How does a small protein hold on to a surface that is both oily and charged? This site on a Streptomyces chorismate mutase is mostly helical, with leucines, valines and alanines interspersed with arginines. Facing it is a 65-residue minibinder that makes contact through two helices.

Target sequence: MTADAVAAAKWGTTQPIDDPAREKTVLASATARATKLGIDQATVQRIFKDQIAANKDVQRALYAQWQTHPATQPTHRPDLATQVRPVLDRVDSRLLTAVRQAQPLLSRPDCDALLERGKATAVQAMGLDTLHRDGLDQALAHTCPTR

Starting binder: MTEEERKARRERNKLEALVLTAMIAMKLLDLMARGDWEKLRKFAPLAERILDALERQAEEDRREA

Here is the predicted structure of the unmutated complex.
């Protein structure tokens, strides 16, 4: 589930952005799915921690924008379960599969160089501006293992 | 093309698939955050076509290896 769908559903509620218990549950679920699929648990934890951090930062930015400019807040939340859910579910599933297939490459000394080439391709293919380039960097920050 | 070159290309394809999939997730997130439902509606089928192409490339790579 993406941070924007969560933020839109939460606007006007008291639910906190930082929820350590829920975050542990998300990581545990991803780790269990990784084990079932034969994916290294440490690799999945690194990548999903980055995804959680990136999602929380987007939620913070949205809440700050809506507090500063109340006219920009959503007045009608669309039914995301029907309109976008199939693509979101597919993207979540494909991310795990992509991690599994890339897994042997993530431990290589040239992992950072390969990842930067992939990022450059994505920026060019989809015309990412500076904000989205920064978001992509954060979402992939620990994809290559550090020492 | 040599086998070493084919292997290097397959390796690049796997990293590109990971990055493009992560980027699609971020783009969906951005469009939902902006409330730009018209662009989101247009982007969803494009995202599906990109994912289809990545799946086809991965299958071709597996058969080649």
């Amino acid at each position: 589930m993406t941070a924007d769908a969560v933020a839109a559903a939460k606007w006007g509620t008291t639910q906190p952005i930082d929820d350590p218990a829920r975050e542990k549950t998300v990581l545990a679920s991803a780790t269990a799915r990784a084990t079932k699929l034969g994916i290294d648990q440490a690799t999945v934890q690194r990548i999903f921690k980055d995804q959680i951090a990136a999602n929380k930062d987007v939620q913070r930015a949205l809440y700050a924008q809506w507090q500063t400019h109340p006219a920009t807040q959503p007045t009608h939340r669309p039914d995301l379960a029907t309109q976008v859910r199939p693509v979101l579910d597919r993207v979540d599933s494909r991310l795990l599969t992509a991690v599994r297939q890339a897994q042997p490459l993530l431990s290589r000394p040239d992992c950072d160089a390969l990842l930067e080439r992939g990022k450059a391709t994505a920026v060019q293919a989809m015309g990412l501006d500076t904000l989205h380039r920064d978001g992509l960097d954060q979402a992939l920050a620990h994809t290559c293992p550090t020492r | 093309m040599t086998e070493e070159e084919r292997k290097a290309r397959r390796e690049r394809n796997k990293l590109e698939a990971l990055v493009l999939t992560a980027m699609i997730a971020m783009k969906l997130l951005d469009l939902m955050a902006r409330g730009d439902w018209e662009k989101l509606r247009k982007f969803a089928p494009l995202a599906e076509r990109i994912l289809d192409a990545l799946e086809r490339q991965a299958e071709e790579d597996r058969r080649e290896a």

Every structure and binding effect here comes from a computer model's prediction and assessment of the interface, with nothing measured. Each step edits the current lead, initially the starting binder, and edits carry forward only if the design ranks higher.

## Step 1: Glu48 and Leu51

What comes of tryptophan in place of Glu48 and glutamine in place of Leu51, both on the second helix? Predicted affinity falls sharply. Position 48 trades the target's Val87 for Arg90, position 51 loses Arg90 but keeps Arg94, and the binder shifts. Either edit could be responsible.

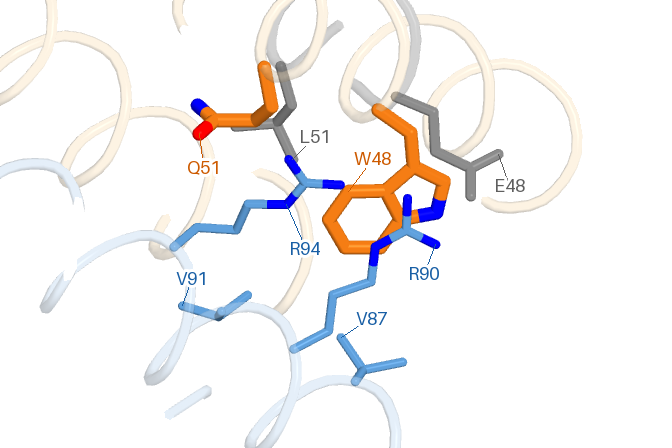
Tryptophan in place of Glu48 and glutamine in place of Leu51, with old side chains gray, new ones orange, and target Val87, Arg90 and Arg94 blue. Each close-up shows one of several predicted models, with close polar atoms joined by dashes; the text counts only contacts that most of the models share.

## Step 2: Leu40 and Glu55

How about asparagine in place of Leu40 and glycine in place of Glu55? The design ranks far lower. Leu40 had rested against target Val84, and Glu55 had formed salt bridges with Arg90 and Arg94. The variant cannot be placed reliably, so its contacts are unknown.

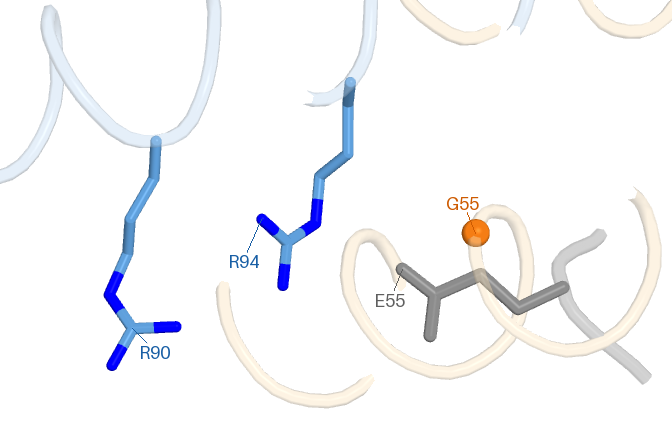
Glycine in place of Glu55, with target Arg90 and Arg94.

## Step 3: Met23

What does glycine in place of Met23 do on the first helix? Predicted affinity rises, and this becomes the current lead. Methionine had contacted target Ala122, Met126, Leu128 and Leu136, whereas glycine only grazes Met126 and Leu136. However, the binder's Ile24 now meets Met126, and its Lys27 hydrogen-bonds to that residue's backbone. Removing bulk may let these neighbors settle closer.

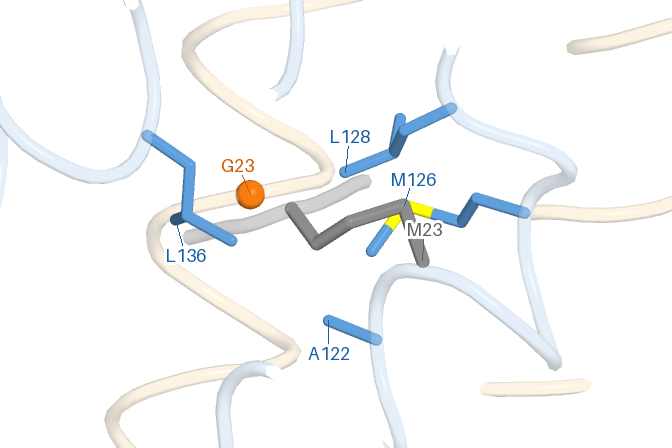
Glycine in place of Met23, with target Ala122, Met126, Leu128 and Leu136.

## Step 4: Leu15

Does valine in place of Leu15 matter? The ranking hardly moves. Valine keeps the target's Leu105 and Leu114 and exchanges Ala102 and Leu106 for Leu115, so a smaller hydrophobic group seems sufficient.

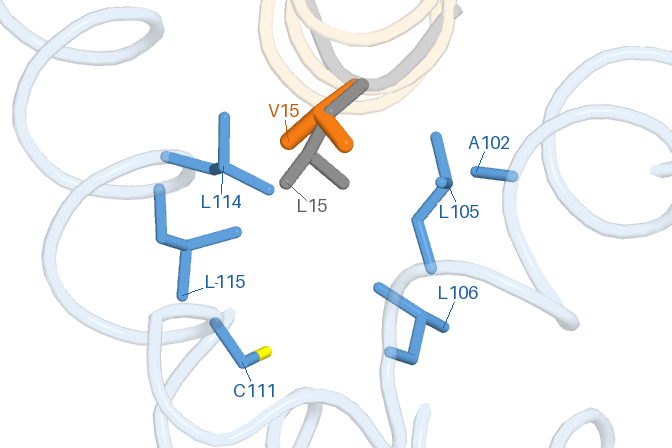
Valine in place of Leu15, with target Leu105, Leu106, Leu114 and Leu115.

## Step 5: Leu28 and Leu51

What follows from alanine in place of Leu28 and valine in place of Leu51? Predicted affinity falls steeply. Leu28 had covered target Val87 and Leu88, while Leu51 lay along Arg90 and Arg94. Shortening both plausibly costs hydrophobic contact, but no dependable structure emerges to show it.

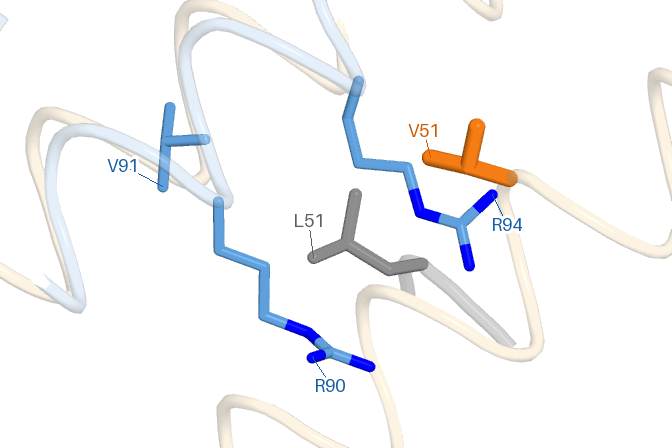
Valine in place of Leu51, with target Arg90, Val91 and Arg94.

## Step 6: Leu28

And glutamate in place of Leu28, alone? It ranks far lower. Glutamate leaves the target's Val87 and Leu88 for a salt bridge with Arg90, and the binder moves. A new charge pair apparently cannot substitute for covering that nonpolar patch.

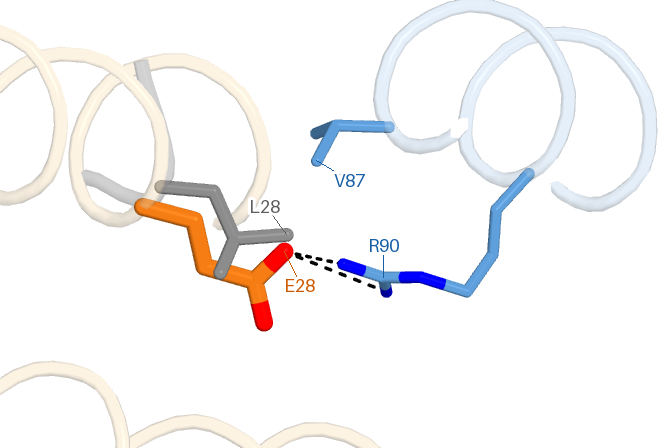
Glutamate in place of Leu28, with target Val87 and Arg90 and the old binder superimposed on the new pose.

## Step 7: Glu11 and Arg34

What happens with glycine in place of Glu11 and histidine in place of Arg34? Predicted affinity holds about level. Glycine gives up a salt bridge to target Arg108. Histidine keeps Leu62, adds Tyr63 and Trp66, and hydrogen-bonds to the Gln59 backbone. Loss and gain may cancel, or both may be minor.

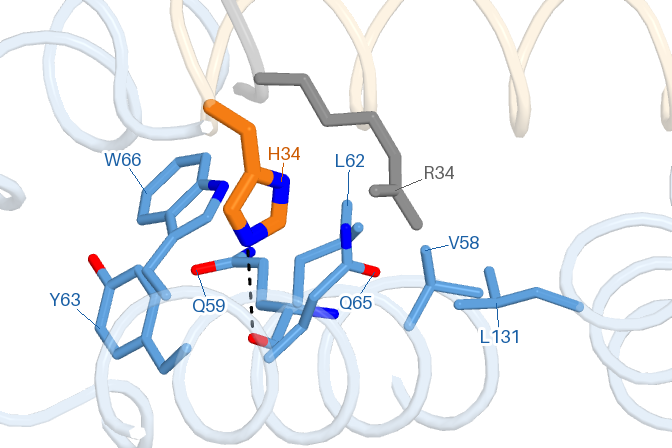
Histidine in place of Arg34, with target Gln59, Leu62, Tyr63 and Trp66.

## Step 8: Met26 and Lys27

How do alanine in place of Met26 and tyrosine in place of Lys27 fare? The pair ranks alongside the current lead. Alanine loses the target's His132, Gly135 and Leu136. Tyrosine drops the hydrogen bond to Met126 but lies against Met126, Leu128 and His132, perhaps compensating.

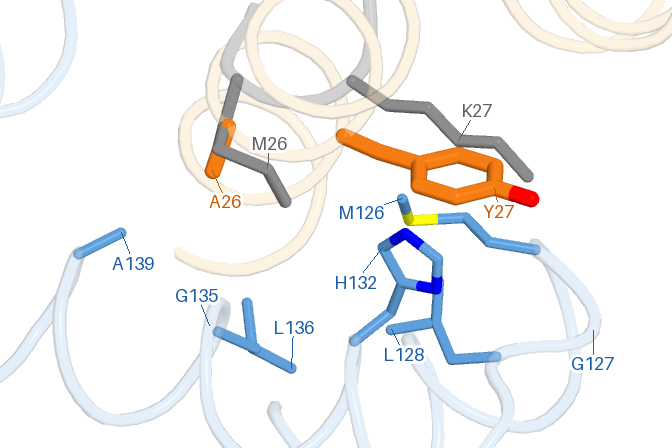
Alanine in place of Met26 and tyrosine in place of Lys27, with target Met126, Leu128, His132 and Leu136.

## Step 9: Thr21 and Gly23

What about aspartate in place of Thr21 and phenylalanine in place of Gly23? Predicted affinity falls a long way. Aspartate adds a salt bridge to target Arg94 and phenylalanine reaches Met126, Leu128 and His132, but contacts with Leu114, Leu115 and Thr121 disappear elsewhere. Renewed bulk at 23 or a charge beside target Leu95 could explain it.

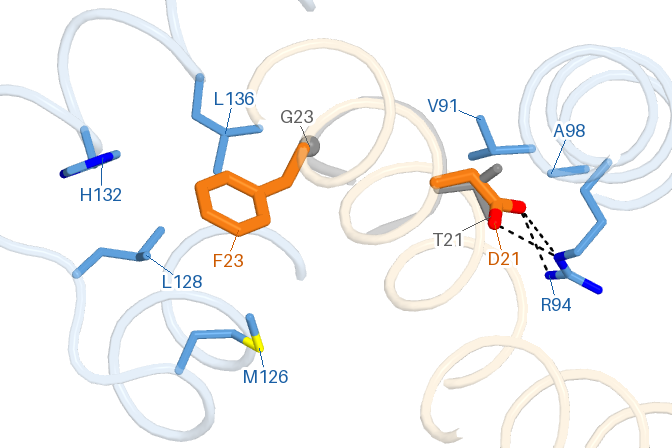
Aspartate in place of Thr21 and phenylalanine in place of Gly23, with target Arg94, Met126, Leu128 and His132.

## Step 10: Leu29

Does phenylalanine in place of Leu29 change the ranking? Not appreciably. Contact moves from the target's Ala3 to Asn55, suggesting room for either side chain.

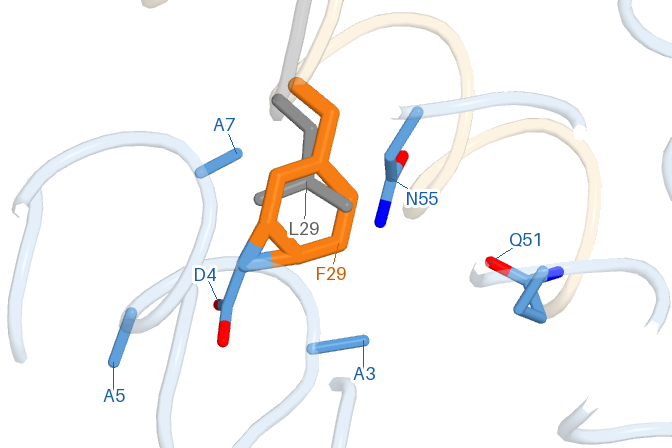
Phenylalanine in place of Leu29, with target Ala3 and Asn55.

## Step 11: Glu55

What is the effect of aspartate in place of Glu55? Predicted affinity stays much the same. The shorter acid still forms salt bridges with target Arg90 and Arg94.

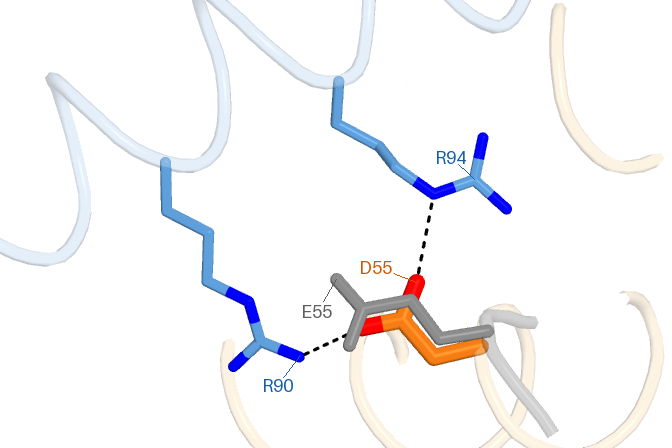
Aspartate in place of Glu55, with target Arg90 and Arg94.

## Step 12: Leu20

Where does aspartate in place of Leu20 land? It ranks about even with the current lead. Leucine had sat against target Thr121 and Ala122, while aspartate only skims the surface. Its charge may remain exposed to water, costing little.

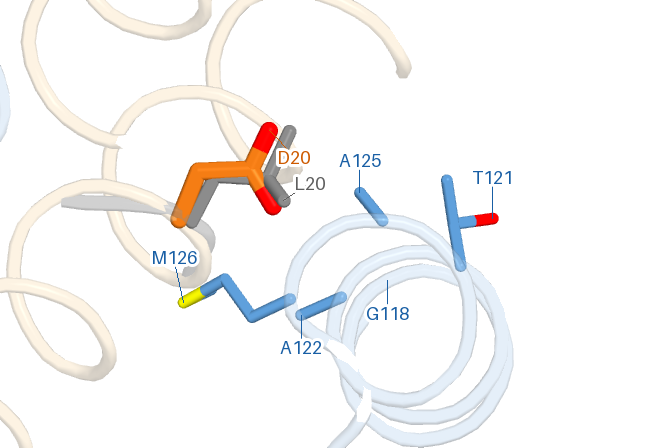
Aspartate in place of Leu20, with target Gly118, Thr121, Ala122 and Met126.

## Step 13: Glu55

What does tyrosine in place of Glu55 bring? The ranking is essentially unchanged. The salt bridges vanish, but the ring leans on target Arg94, which also hydrogen-bonds to the backbone of the binder's Leu51. Charge at 55 therefore looks dispensable.

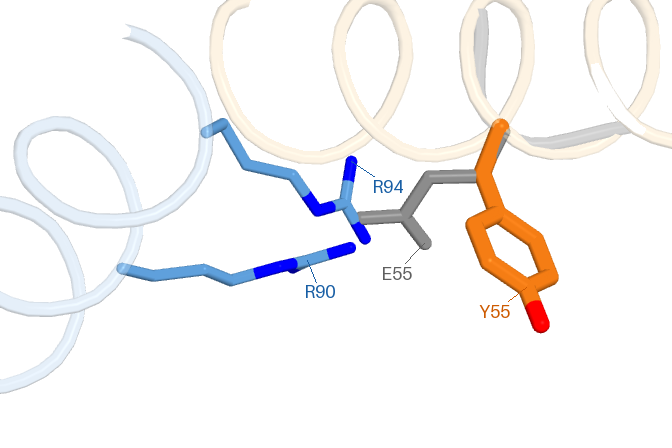
Tyrosine in place of Glu55, with target Arg90 and Arg94.

## Step 14: Lys14 and Asp52

How does the design respond to asparagine in place of Lys14 and glutamine in place of Asp52? It ranks lower. Asparagine loses target Leu105 but hydrogen-bonds to the Gln101 backbone. Glutamine finds no steady partner, and target Arg90 loses its salt bridges to binder positions 52 and 55, gaining one to Glu48. The cost could arise at either site.

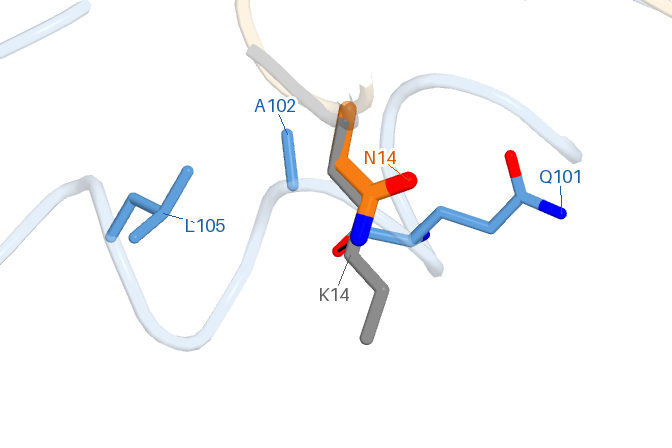
Asparagine in place of Lys14, with target Gln101, Ala102 and Leu105.

## Step 15: Ile24

Does valine in place of Ile24 make a difference? Predicted affinity is about the same. Valine no longer reaches target Val91 but retains Met126, which may be enough.

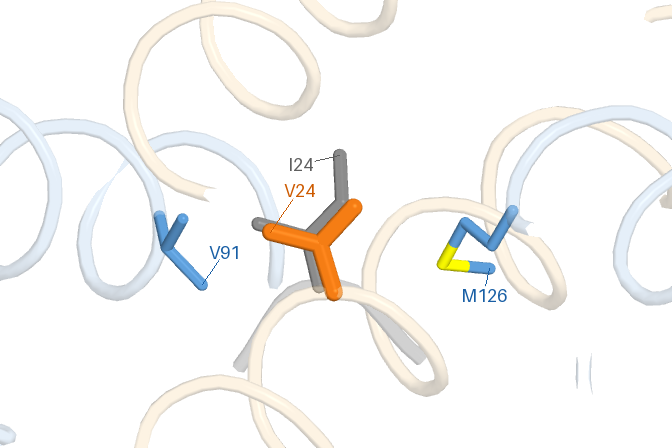
Valine in place of Ile24, with target Val91 and Met126.

## Step 16: Leu20 and Thr21

What of methionine in place of Leu20 and leucine in place of Thr21? The design ranks roughly level. Both keep their target partners, with methionine adding Met126 and leucine adding Val91. Possibly offsetting this, the binder's Leu51 leaves Arg94 and its Glu55 loses the bridge to Arg90.

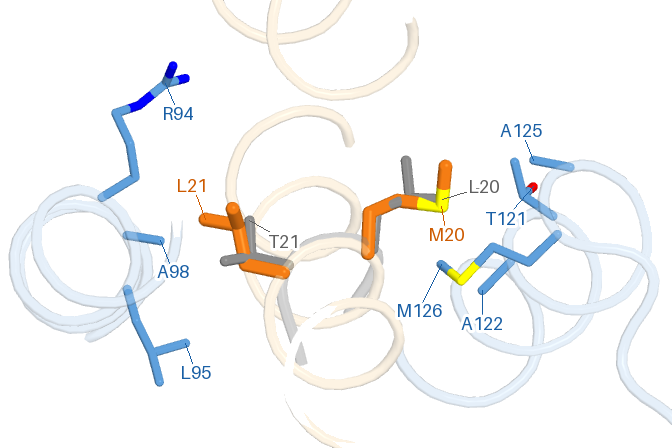
Methionine in place of Leu20 and leucine in place of Thr21, with target Arg94, Leu95, Ala122 and Met126.

## Step 17: Asp30 and Arg34

How do isoleucine in place of Asp30 and serine in place of Arg34 compare? The design ranks higher and becomes the current lead. Isoleucine forfeits a hydrogen bond to target His132 but still touches it and Val58, and adds Leu131. Serine keeps Leu62. A nonpolar residue plausibly suits these surroundings better than aspartate, though neither edit is tested alone.

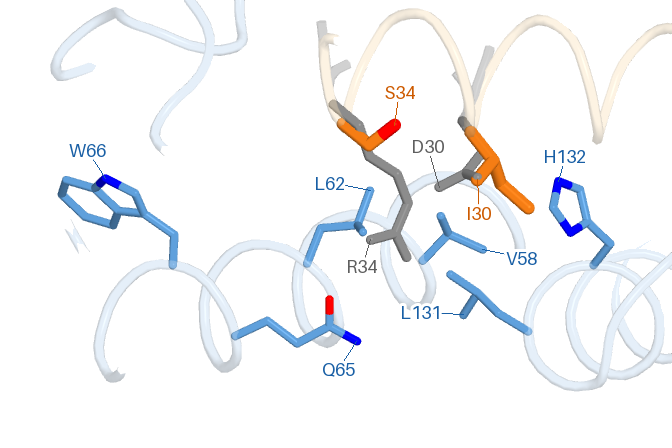
Isoleucine in place of Asp30 and serine in place of Arg34, with target Val58, Leu62, Leu131 and His132.

## Step 18: Leu15 and Trp37

What results from valine in place of Leu15 and aspartate in place of Trp37? Predicted affinity scarcely changes. Valine retains the target's Leu105, Leu114 and Leu115. Aspartate touches only Pro78, whereas tryptophan had met Trp11, Arg77 and Leu80 and hydrogen-bonded to the Thr75 backbone. The contacts do not explain why this costs so little.

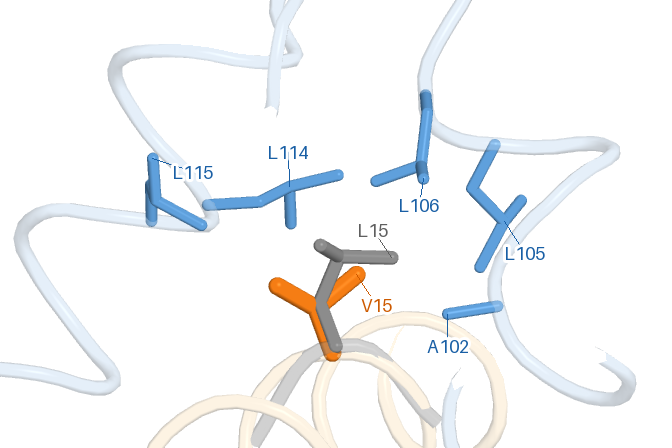
Valine in place of Leu15, with target Ala102, Leu105, Leu114 and Leu115.

## Step 19: Leu15 and Leu20

And glutamate in place of Leu15 with isoleucine in place of Leu20? This ranks far lower. Position 15 loses target Ala102 and Leu105, position 20 loses Thr121, and the binder shifts. Since position 20 has tolerated other edits, a charge among the target's leucines is the likelier cause, though unproven.

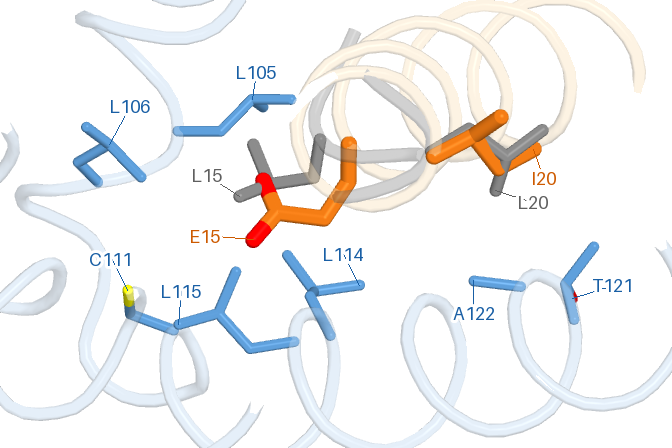
Glutamate in place of Leu15 and isoleucine in place of Leu20, with target Leu105, Leu114, Leu115 and Ala122.

## What this target wants

The best design is that of step 17, which ranks far higher than the start. It carries glycine in place of Met23, isoleucine in place of Asp30 and serine in place of Arg34.

Final binder: MTEEERKARRERNKLEALVLTAGIAMKLLILMASGDWEKLRKFAPLAERILDALERQAEEDRREA

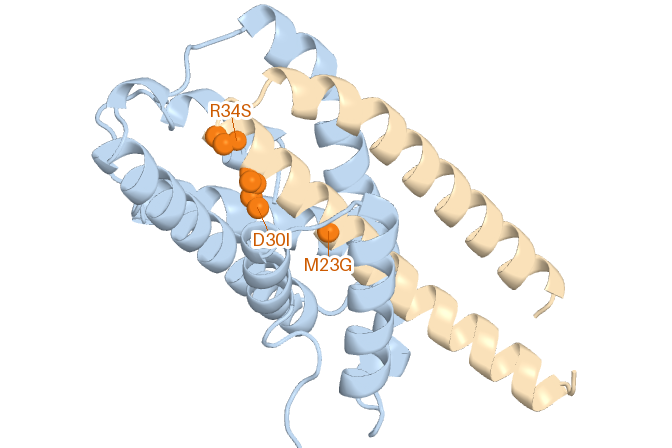
The final complex, with the target pale blue, the binder pale orange and side chains that differ from the start as orange spheres.

The predictions favor a first helix with a largely nonpolar face. That means leucine or valine at binder position 15 against the target's leucine cluster, and leucine at 28 against target Leu88. The binder's Leu18 and Val19 also cover hydrophobic surface, though neither is varied. Glycine is favored at 23, where it seems to let neighbors approach target Met126, and isoleucine at 30 is favored together with serine at 34.

On the second helix, the predictions support keeping Leu51 against the target's Arg90 and Arg94, and Asp52 paired with Arg90, although that evidence comes from double edits. Position 55 accepts either acid or tyrosine, and positions 20 and 29 on the first helix also have latitude.

The predictions disfavor an acid at 28 and probably at 15, bulk at 23, and the paired edits that replace Leu40 or Leu51. A new salt bridge is no guarantee of higher predicted affinity, particularly when hydrophobic contact is lost along the way.